# Reading a minibinder's interface with a DUF4844 protein

The target is a DUF4844 domain-containing protein from *Mucilaginibacter* sp.: MKSLFTLMFIAVMTTVCAQEQSTMKVNPDARQKLSQFIQQSKFDGEPNTSFNGLSNPKLKPQLNALLNLAAKDFLATVSMHPTEKKFQDNIKKGLDRFNTYADELDTEDKERICHYFEELMDCVGLQSSNGLLNKWI

The starting design is a 90-residue minibinder: SLEELLERLEEEAYEEMLEVLEENGIDVPDEIEVETEILSEEGAETLLVFFGFKFYYEDDYYEIDVLATVDPDDYDDYTFRPFNPSKLGN

In silico complex, binder last:
Amino acid sequence: MKSLFTLMFIAVMTTVCAQEQSTMKVNPDARQKLSQFIQQSKFDGEPNTSFNGLSNPKLKPQLNALLNLAAKDFLATVSMHPTEKKFQDNIKKGLDRFNTYADELDTEDKERICHYFEELMDCVGLQSSNGLLNKWI
Amino acid sequence: SLEELLERLEEEAYEEMLEVLEENGIDVPDEIEVETEILSEEGAETLLVFFGFKFYYEDDYYEIDVLATVDPDDYDDYTFRPFNPSKLGN
């Protein structure tokens, strides 16, 4: 009886451990790239793209700060057993902050925000947002 | 002073956070920790102060954030943007 119960307990414990995501390999220069992202001026008009600046330029300081908070969340994840799920959770949290501004953002604004999140993904080497960016637009 | 401003902002941001709790059907927790960060650069035309209110609810850890936007030339001129609750430590 004890031996059978012990074997069941071990099997349950290994199954639970196998459901945790493994550590993701991040780019060696992820911290430097994220720090550079925070220092960049964001939401400026871009001559070589379709982005002409925010539809409401008065929001530039607040929206820039929200992107920098997302970058800081990415920095924390880089430091603490990074997984794809943790970075995807960072993306979801970061996008959710923009929802309080949804009525003040046009389609170009939202597309540029998603591109900024793709830049954050590129900083750390995250290959997929698990569809979070497409669902948010 | 900046110190006096931050104290006033925290008190009002706390009231904003309580409204978010009510809107989400979350009873006021016994303990709420607050972290405060100035997000704007020194000398910027807009002073941005970020409040992170952290608490446990039903065995999970949450944060409700509030962003204060302040005119750096008039500390009586400010507005708040509260954010929806987010789950931490996943």

The binder's strands and loops face target helices bearing nonpolar residues (Pro61, Ala65, Leu66, Leu69) and charged ones (Lys72, Lys93, Arg97, Glu104). All structures and binding effects here come from computation, not experiment. Each round mutates the template, meaning the best binder so far.

## Round 1

Binder Leu39 rests on target Ala65 and Leu69, while binder Leu88 grazes target Lys93. Is L39Y/L88E predicted to weaken the interaction?

Yes, greatly. Tyr39 keeps only target Ala65, and Glu88 remains peripheral. The ring may fit this patch less well than leucine.

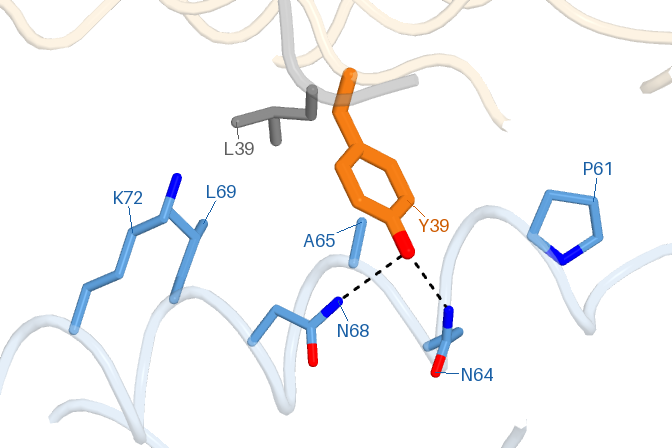
L39Y (old side chain gray, new orange) with target residues in blue, including Ala65 and Leu69. In every panel, a dashed line is a polar contact in that particular model; the description keeps to bonds found in a majority of the models.

## Round 2

Binder Glu37 forms a salt bridge with target Lys72, and binder Leu67 touches target Gln62. Would E37Y/L67K be a stronger or weaker candidate?

Much weaker, the prediction suggests. No reliable pose emerges, though tyrosine cannot supply the bridge's negative charge.

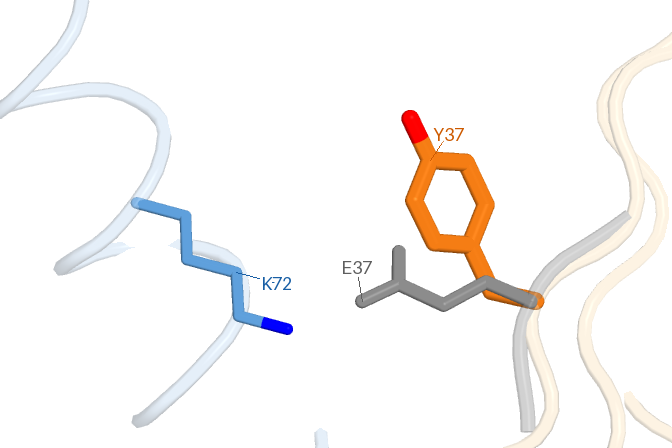
E37Y, overlaid on the template's pose, with target Lys72.

## Round 3

Binder Glu63 and Asp65 pair with target Lys93 and Arg97. After E63K/D65G, is the binder expected to attach better?

No, less well. Neither new residue holds a lasting contact, suggesting that this basic patch needs acidic partners.

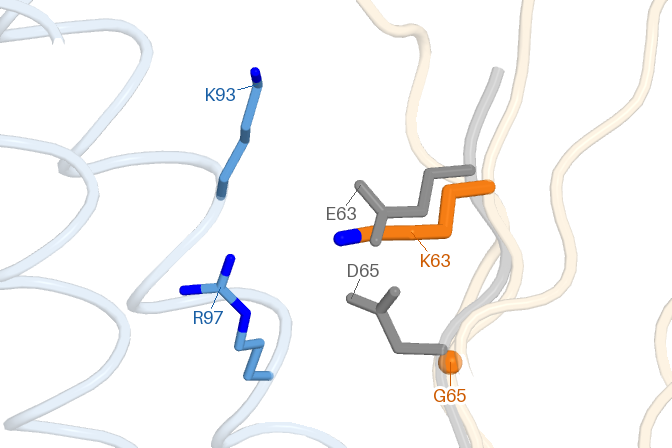
E63K and D65G with target Lys93 and Arg97.

## Round 4

Binder Glu63 bridges to target Lys93, and binder Leu67 meets target Gln62. Is E63R/L67A worth synthesizing for tighter binding?

No, predicted binding is far worse. The pose is uncertain, but arginine may repel the lysine, and alanine offers less packing surface.

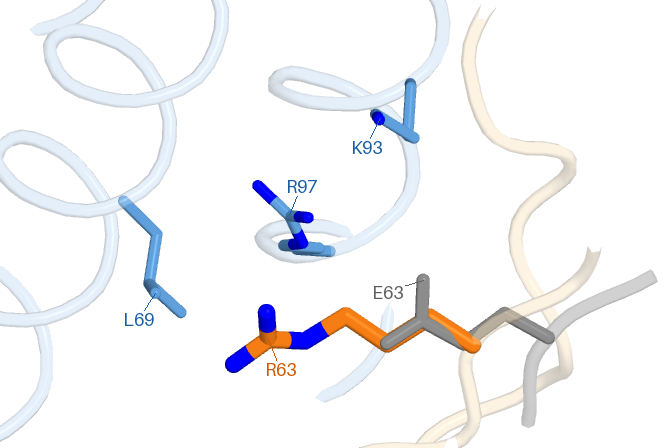
E63R with target Leu69, Lys93 and Arg97.

## Round 5

Binder Leu39 covers target Ala65 and Leu69; binder Phe83 lies against target Leu66, Arg97 and Thr100. Does L39I/F83W enhance modelled binding?

No, it reduces it sharply. The binder cannot be placed with confidence; isoleucine's branching or tryptophan's bulk may be responsible.

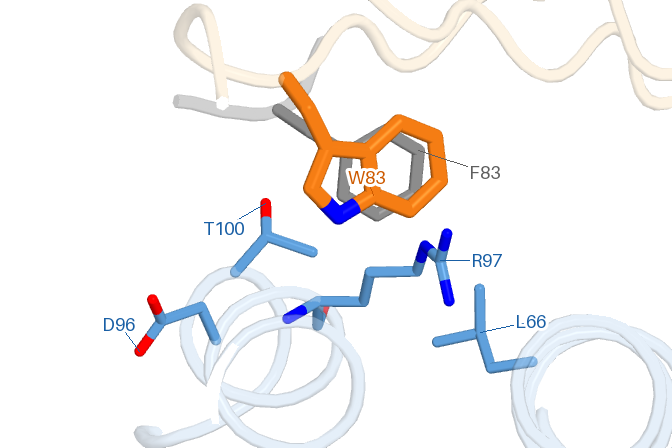
F83W with target Leu66, Arg97 and Thr100.

## Round 6

Binder Asp65 and Phe83 both contact target Arg97, the ring also reaching target Leu66 and Thr100. Does D65Y/F83Y weaken the computed interaction?

Yes, severely. Tyr65 touches target Arg97 without a salt bridge. Tyr83 keeps only target Thr100 and adds a hydrogen bond to target Tyr101, while binder Thr46 leaves target Pro61. The new bond apparently cannot repay these losses.

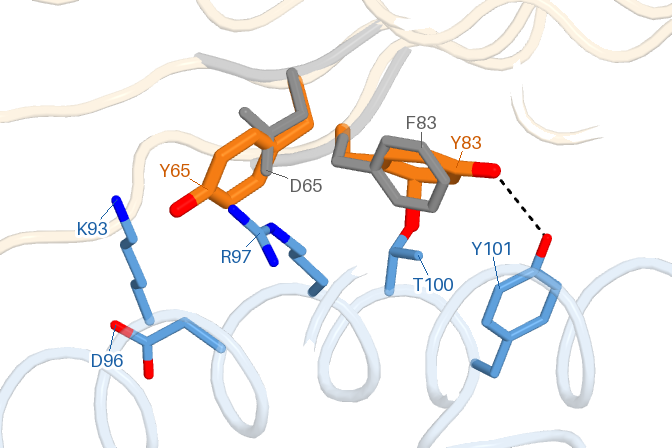
D65Y and F83Y with target Arg97, Thr100 and Tyr101, the template overlaid on the new pose.

## Round 7

Binder Phe50 sits on target Leu69, and binder Thr69 brushes target Gln62. Would F50E/T69I be a stronger or weaker candidate?

Far weaker, by prediction. There is no dependable pose, but putting a charge against leucine is plausibly costly.

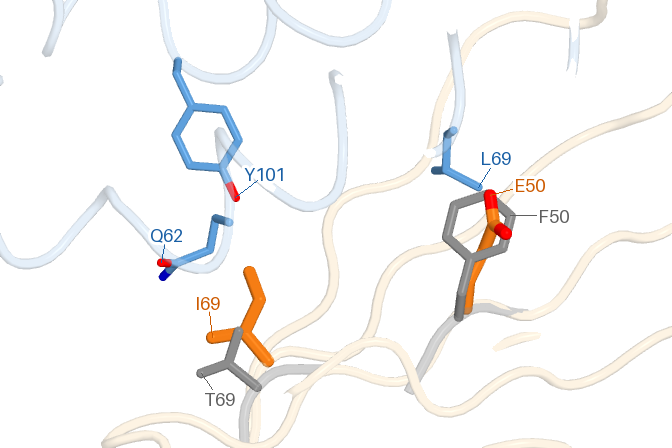
F50E and T69I with target Gln62, Leu69 and Tyr101.

## Round 8

Binder Phe50 contacts target Leu69. Binder Arg81 hydrogen-bonds to the target's Thr100 backbone, lies on its Tyr101 and pairs with its Glu104. After F50L/R81L, is attachment predicted to improve?

No, it worsens greatly. The pose is unresolved, and leucine's inability to replace arginine's polar bonds may contribute.

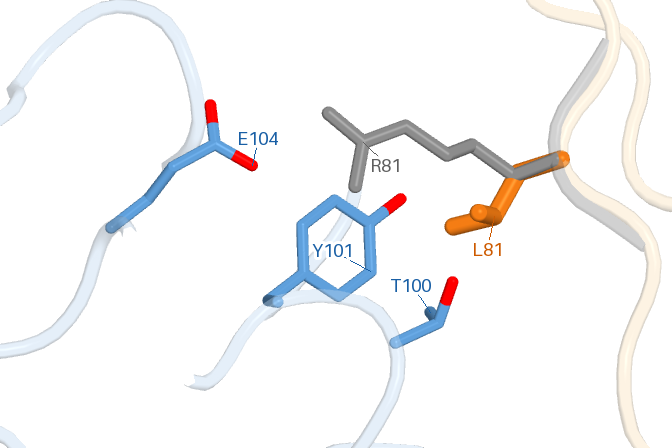
R81L, overlaid on the template's pose, with target Thr100, Tyr101 and Glu104.

## Round 9

Binder Phe83 meets target Leu66, Arg97 and Thr100; binder Leu88 skims target Lys93. Is F83M/L88H worth synthesizing for tighter binding?

Yes, likely: predicted binding improves, and both mutations enter the template. Met83 retains target Arg97 and Thr100, and His88 stays marginal. The contacts do not explain the gain.

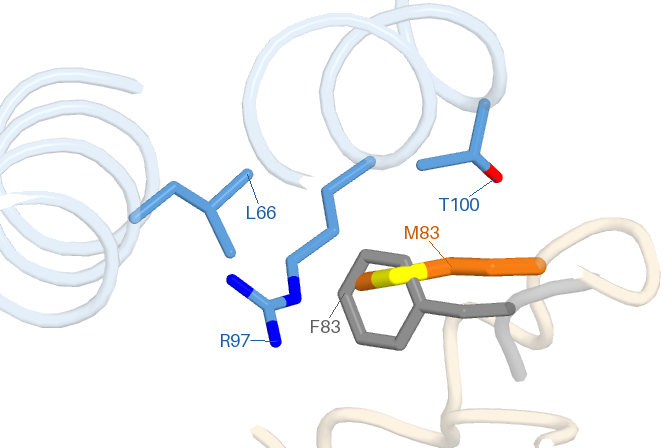
F83M with target Leu66, Arg97 and Thr100.

## Round 10

Binder Glu63 and Arg81 form salt bridges with target Lys93 and Glu104. Does E63R/R81S enhance predicted binding?

No, it reduces it drastically. No trustworthy pose remains, perhaps because neither replacement can preserve its charge pair.

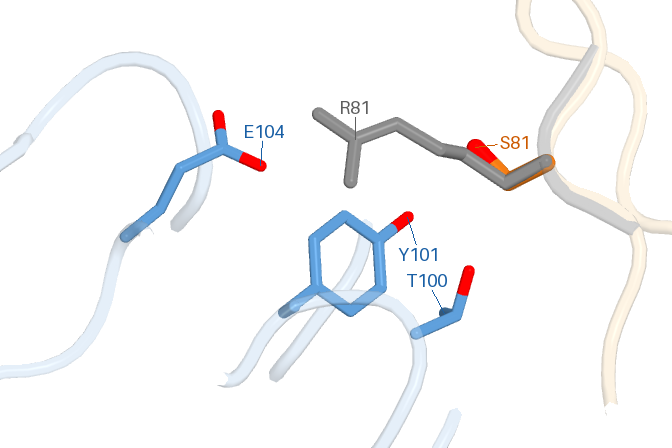
R81S, overlaid on the template's pose, with target Thr100, Tyr101 and Glu104.

## Round 11

Binder Thr69 now hydrogen-bonds to target Gln62, while binder Ser86 scarcely reaches target Lys93. Does T69I/S86F weaken the interaction?

No, the modelled interaction tightens, and both mutations join the template. Ile69 packs against target Gln62, and Phe86 spreads over target Lys92, Lys93 and Asp96. Added packing probably helps, since even lysines offer hydrocarbon stems, but neither mutation can be credited alone.

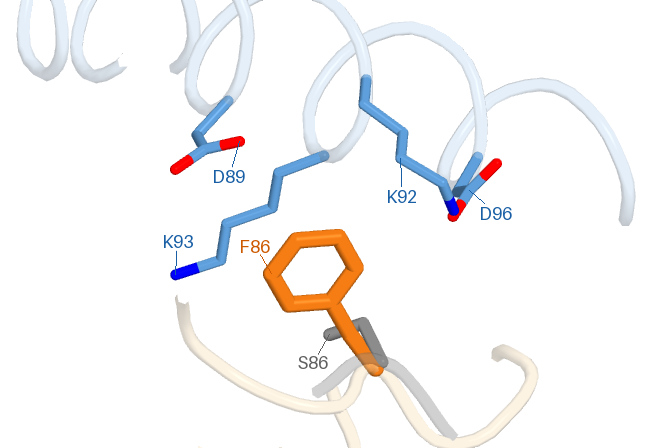
S86F with target Lys92, Lys93 and Asp96.

## Round 12

Binder Thr46 touches target Pro61; binder Phe86 covers target Lys92, Lys93 and Asp96. Would T46I/F86I be a stronger or weaker candidate?

Weaker, as computed. Ile46 keeps the proline contact, but Ile86 reaches only target Lys93, suggesting that the ring's breadth matters.

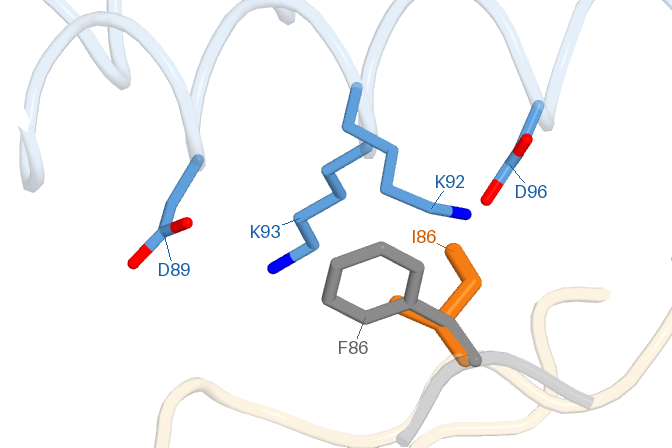
F86I with target Lys92, Lys93 and Asp96.

## Round 13

Binder Phe50 leans on target Leu69, and binder Asn90 grazes target Lys85. After F50A/N90K, is the binder expected to attach better?

No, less well. Ala50 hardly reaches the leucine, and Lys90 finds no stable partner. Lost nonpolar packing is a likely cause.

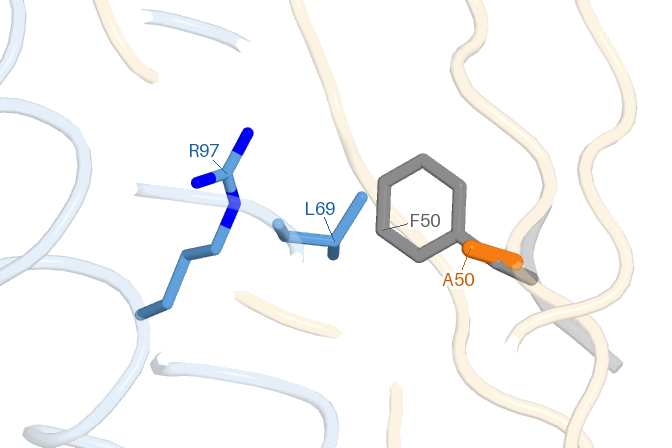
F50A with target Leu69 and Arg97.

## Round 14

Binder Glu37 pairs with target Lys72; binder Phe86 spans target Lys92, Lys93 and Asp96. Is E37M/F86D worth synthesizing for tighter binding?

No, it is predicted to bind worse. Met37 merely brushes target Leu69, while Asp86 touches target Lys93 but sits near target Asp96. The lost bridge and like-charge repulsion may both hurt.

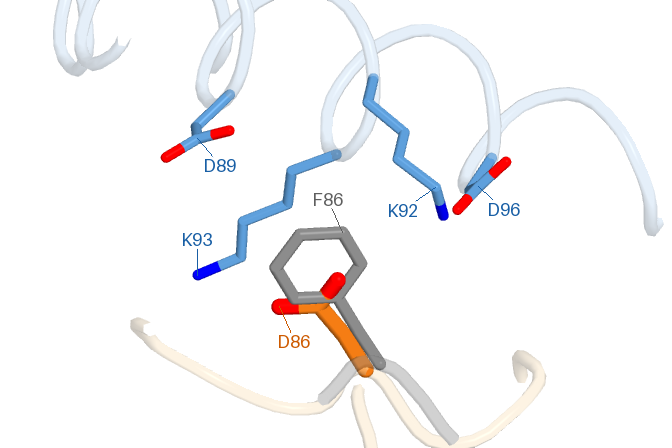
F86D with target Lys92, Lys93 and Asp96.

## Round 15

Binder Gly52 has no persistent target contact, and binder Asp65 bridges to target Arg97. Does G52A/D65E enhance computed binding?

Yes, and the template takes both mutations. Glu65 pairs with target Lys93 as well as Arg97, though binder Met83 loses target Thr100. Glutamate's longer reach may help; Ala52, still without a partner, might stabilize its strand.

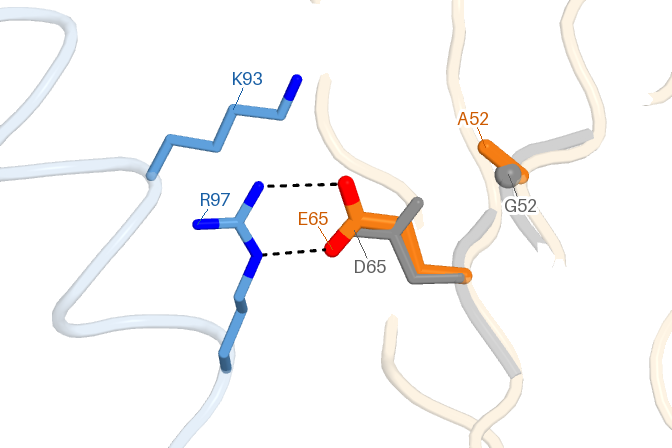
G52A and D65E with target Lys93 and Arg97.

## Round 16

Binder Thr46 and Leu48 share target Pro61, the leucine also touching target Gln62. Is T46L/L48Y predicted to weaken the interaction?

Yes, greatly. The pose shifts, Leu46 disengages and Tyr48 keeps only the proline. This edge may lack room for larger side chains.

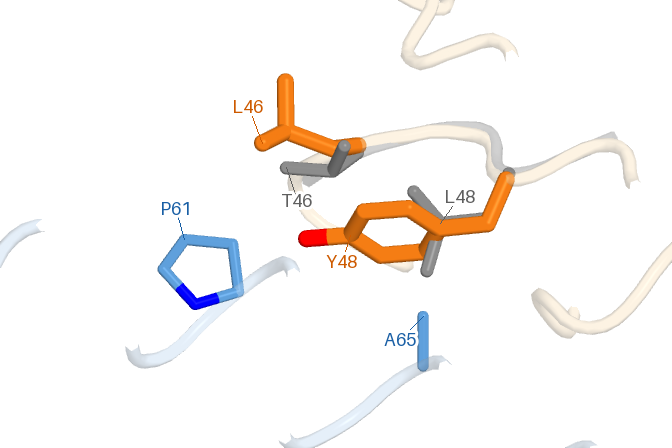
T46L and L48Y with target Pro61 and Ala65, the template overlaid on the new pose.

## Round 17

Binder Leu39 contacts target Ala65 and Leu69, and binder Thr46 meets target Pro61. Would L39I/T46F be a stronger or weaker candidate?

Weaker, the prediction suggests. Ile39 loses target Leu69. Phe46 touches target Pro61, but binder Leu48 no longer does. Either change in shape could disturb the packing.

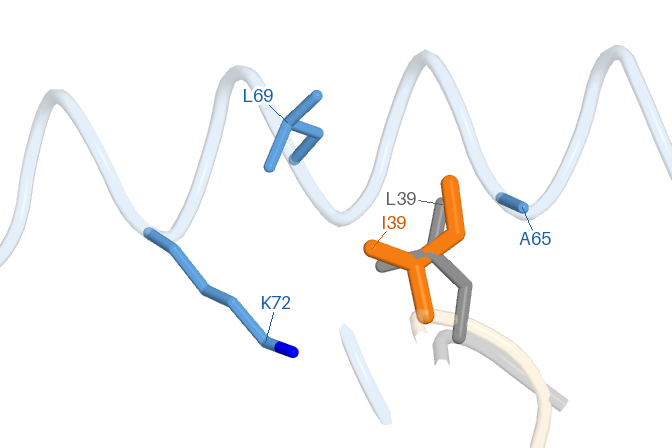
L39I with target Ala65, Leu69 and Lys72.

## Round 18

Binder Arg81 engages target Thr100, Tyr101 and Glu104; binder Phe86 rests on target Lys92 and Lys93. Does R81E/F86S enhance modelled binding?

No, it reduces it sharply. Glu81 holds only target Tyr101, through packing and a hydrogen bond, and Ser86 loses contact. Charge reversal and the missing ring probably both contribute.

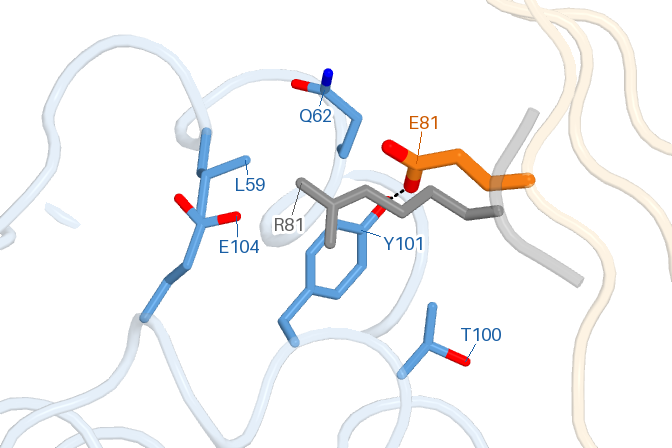
R81E with target Thr100, Tyr101 and Glu104.

## What the target wants

The best design comes from round 15, carries G52A, D65E, T69I, F83M, S86F and L88H, and is predicted to bind far better than the start: SLEELLERLEEEAYEEMLEVLEENGIDVPDEIEVETEILSEEGAETLLVFFAFKFYYEDDYYEIEVLAIVDPDDYDDYTFRPMNPFKHGN

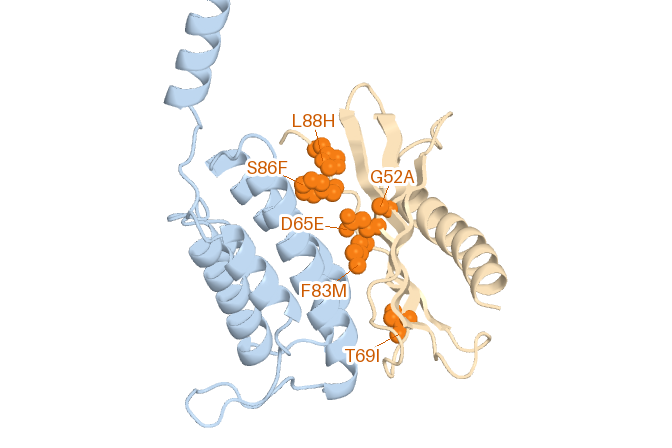
The final complex, with the target pale blue, the binder pale orange and side chains changed from the start as orange spheres.

The predictions favor complementary charges: glutamates at binder positions 37, 63 and 65 facing target Lys72, Lys93 and Arg97, and binder Arg81 engaging target Thr100, Tyr101 and Glu104.

They also favor closely fitted packing. Binder Leu39 and Phe50 cover target Leu69, while binder Thr46, Leu48, Leu67 and Ile69 gather around target Pro61 and Gln62. A flexible methionine at binder position 83 lies against target Arg97, and a broad ring at 86 covers target Lys92 and Lys93.

Because mutations come in pairs, individual contributions remain inferences. Still, the predictions argue against removing or reversing the paired charges, replacing the binder's rings at 50 and 86 with smaller or acidic residues, reshaping its Leu39, or enlarging its residues at 46 and 48.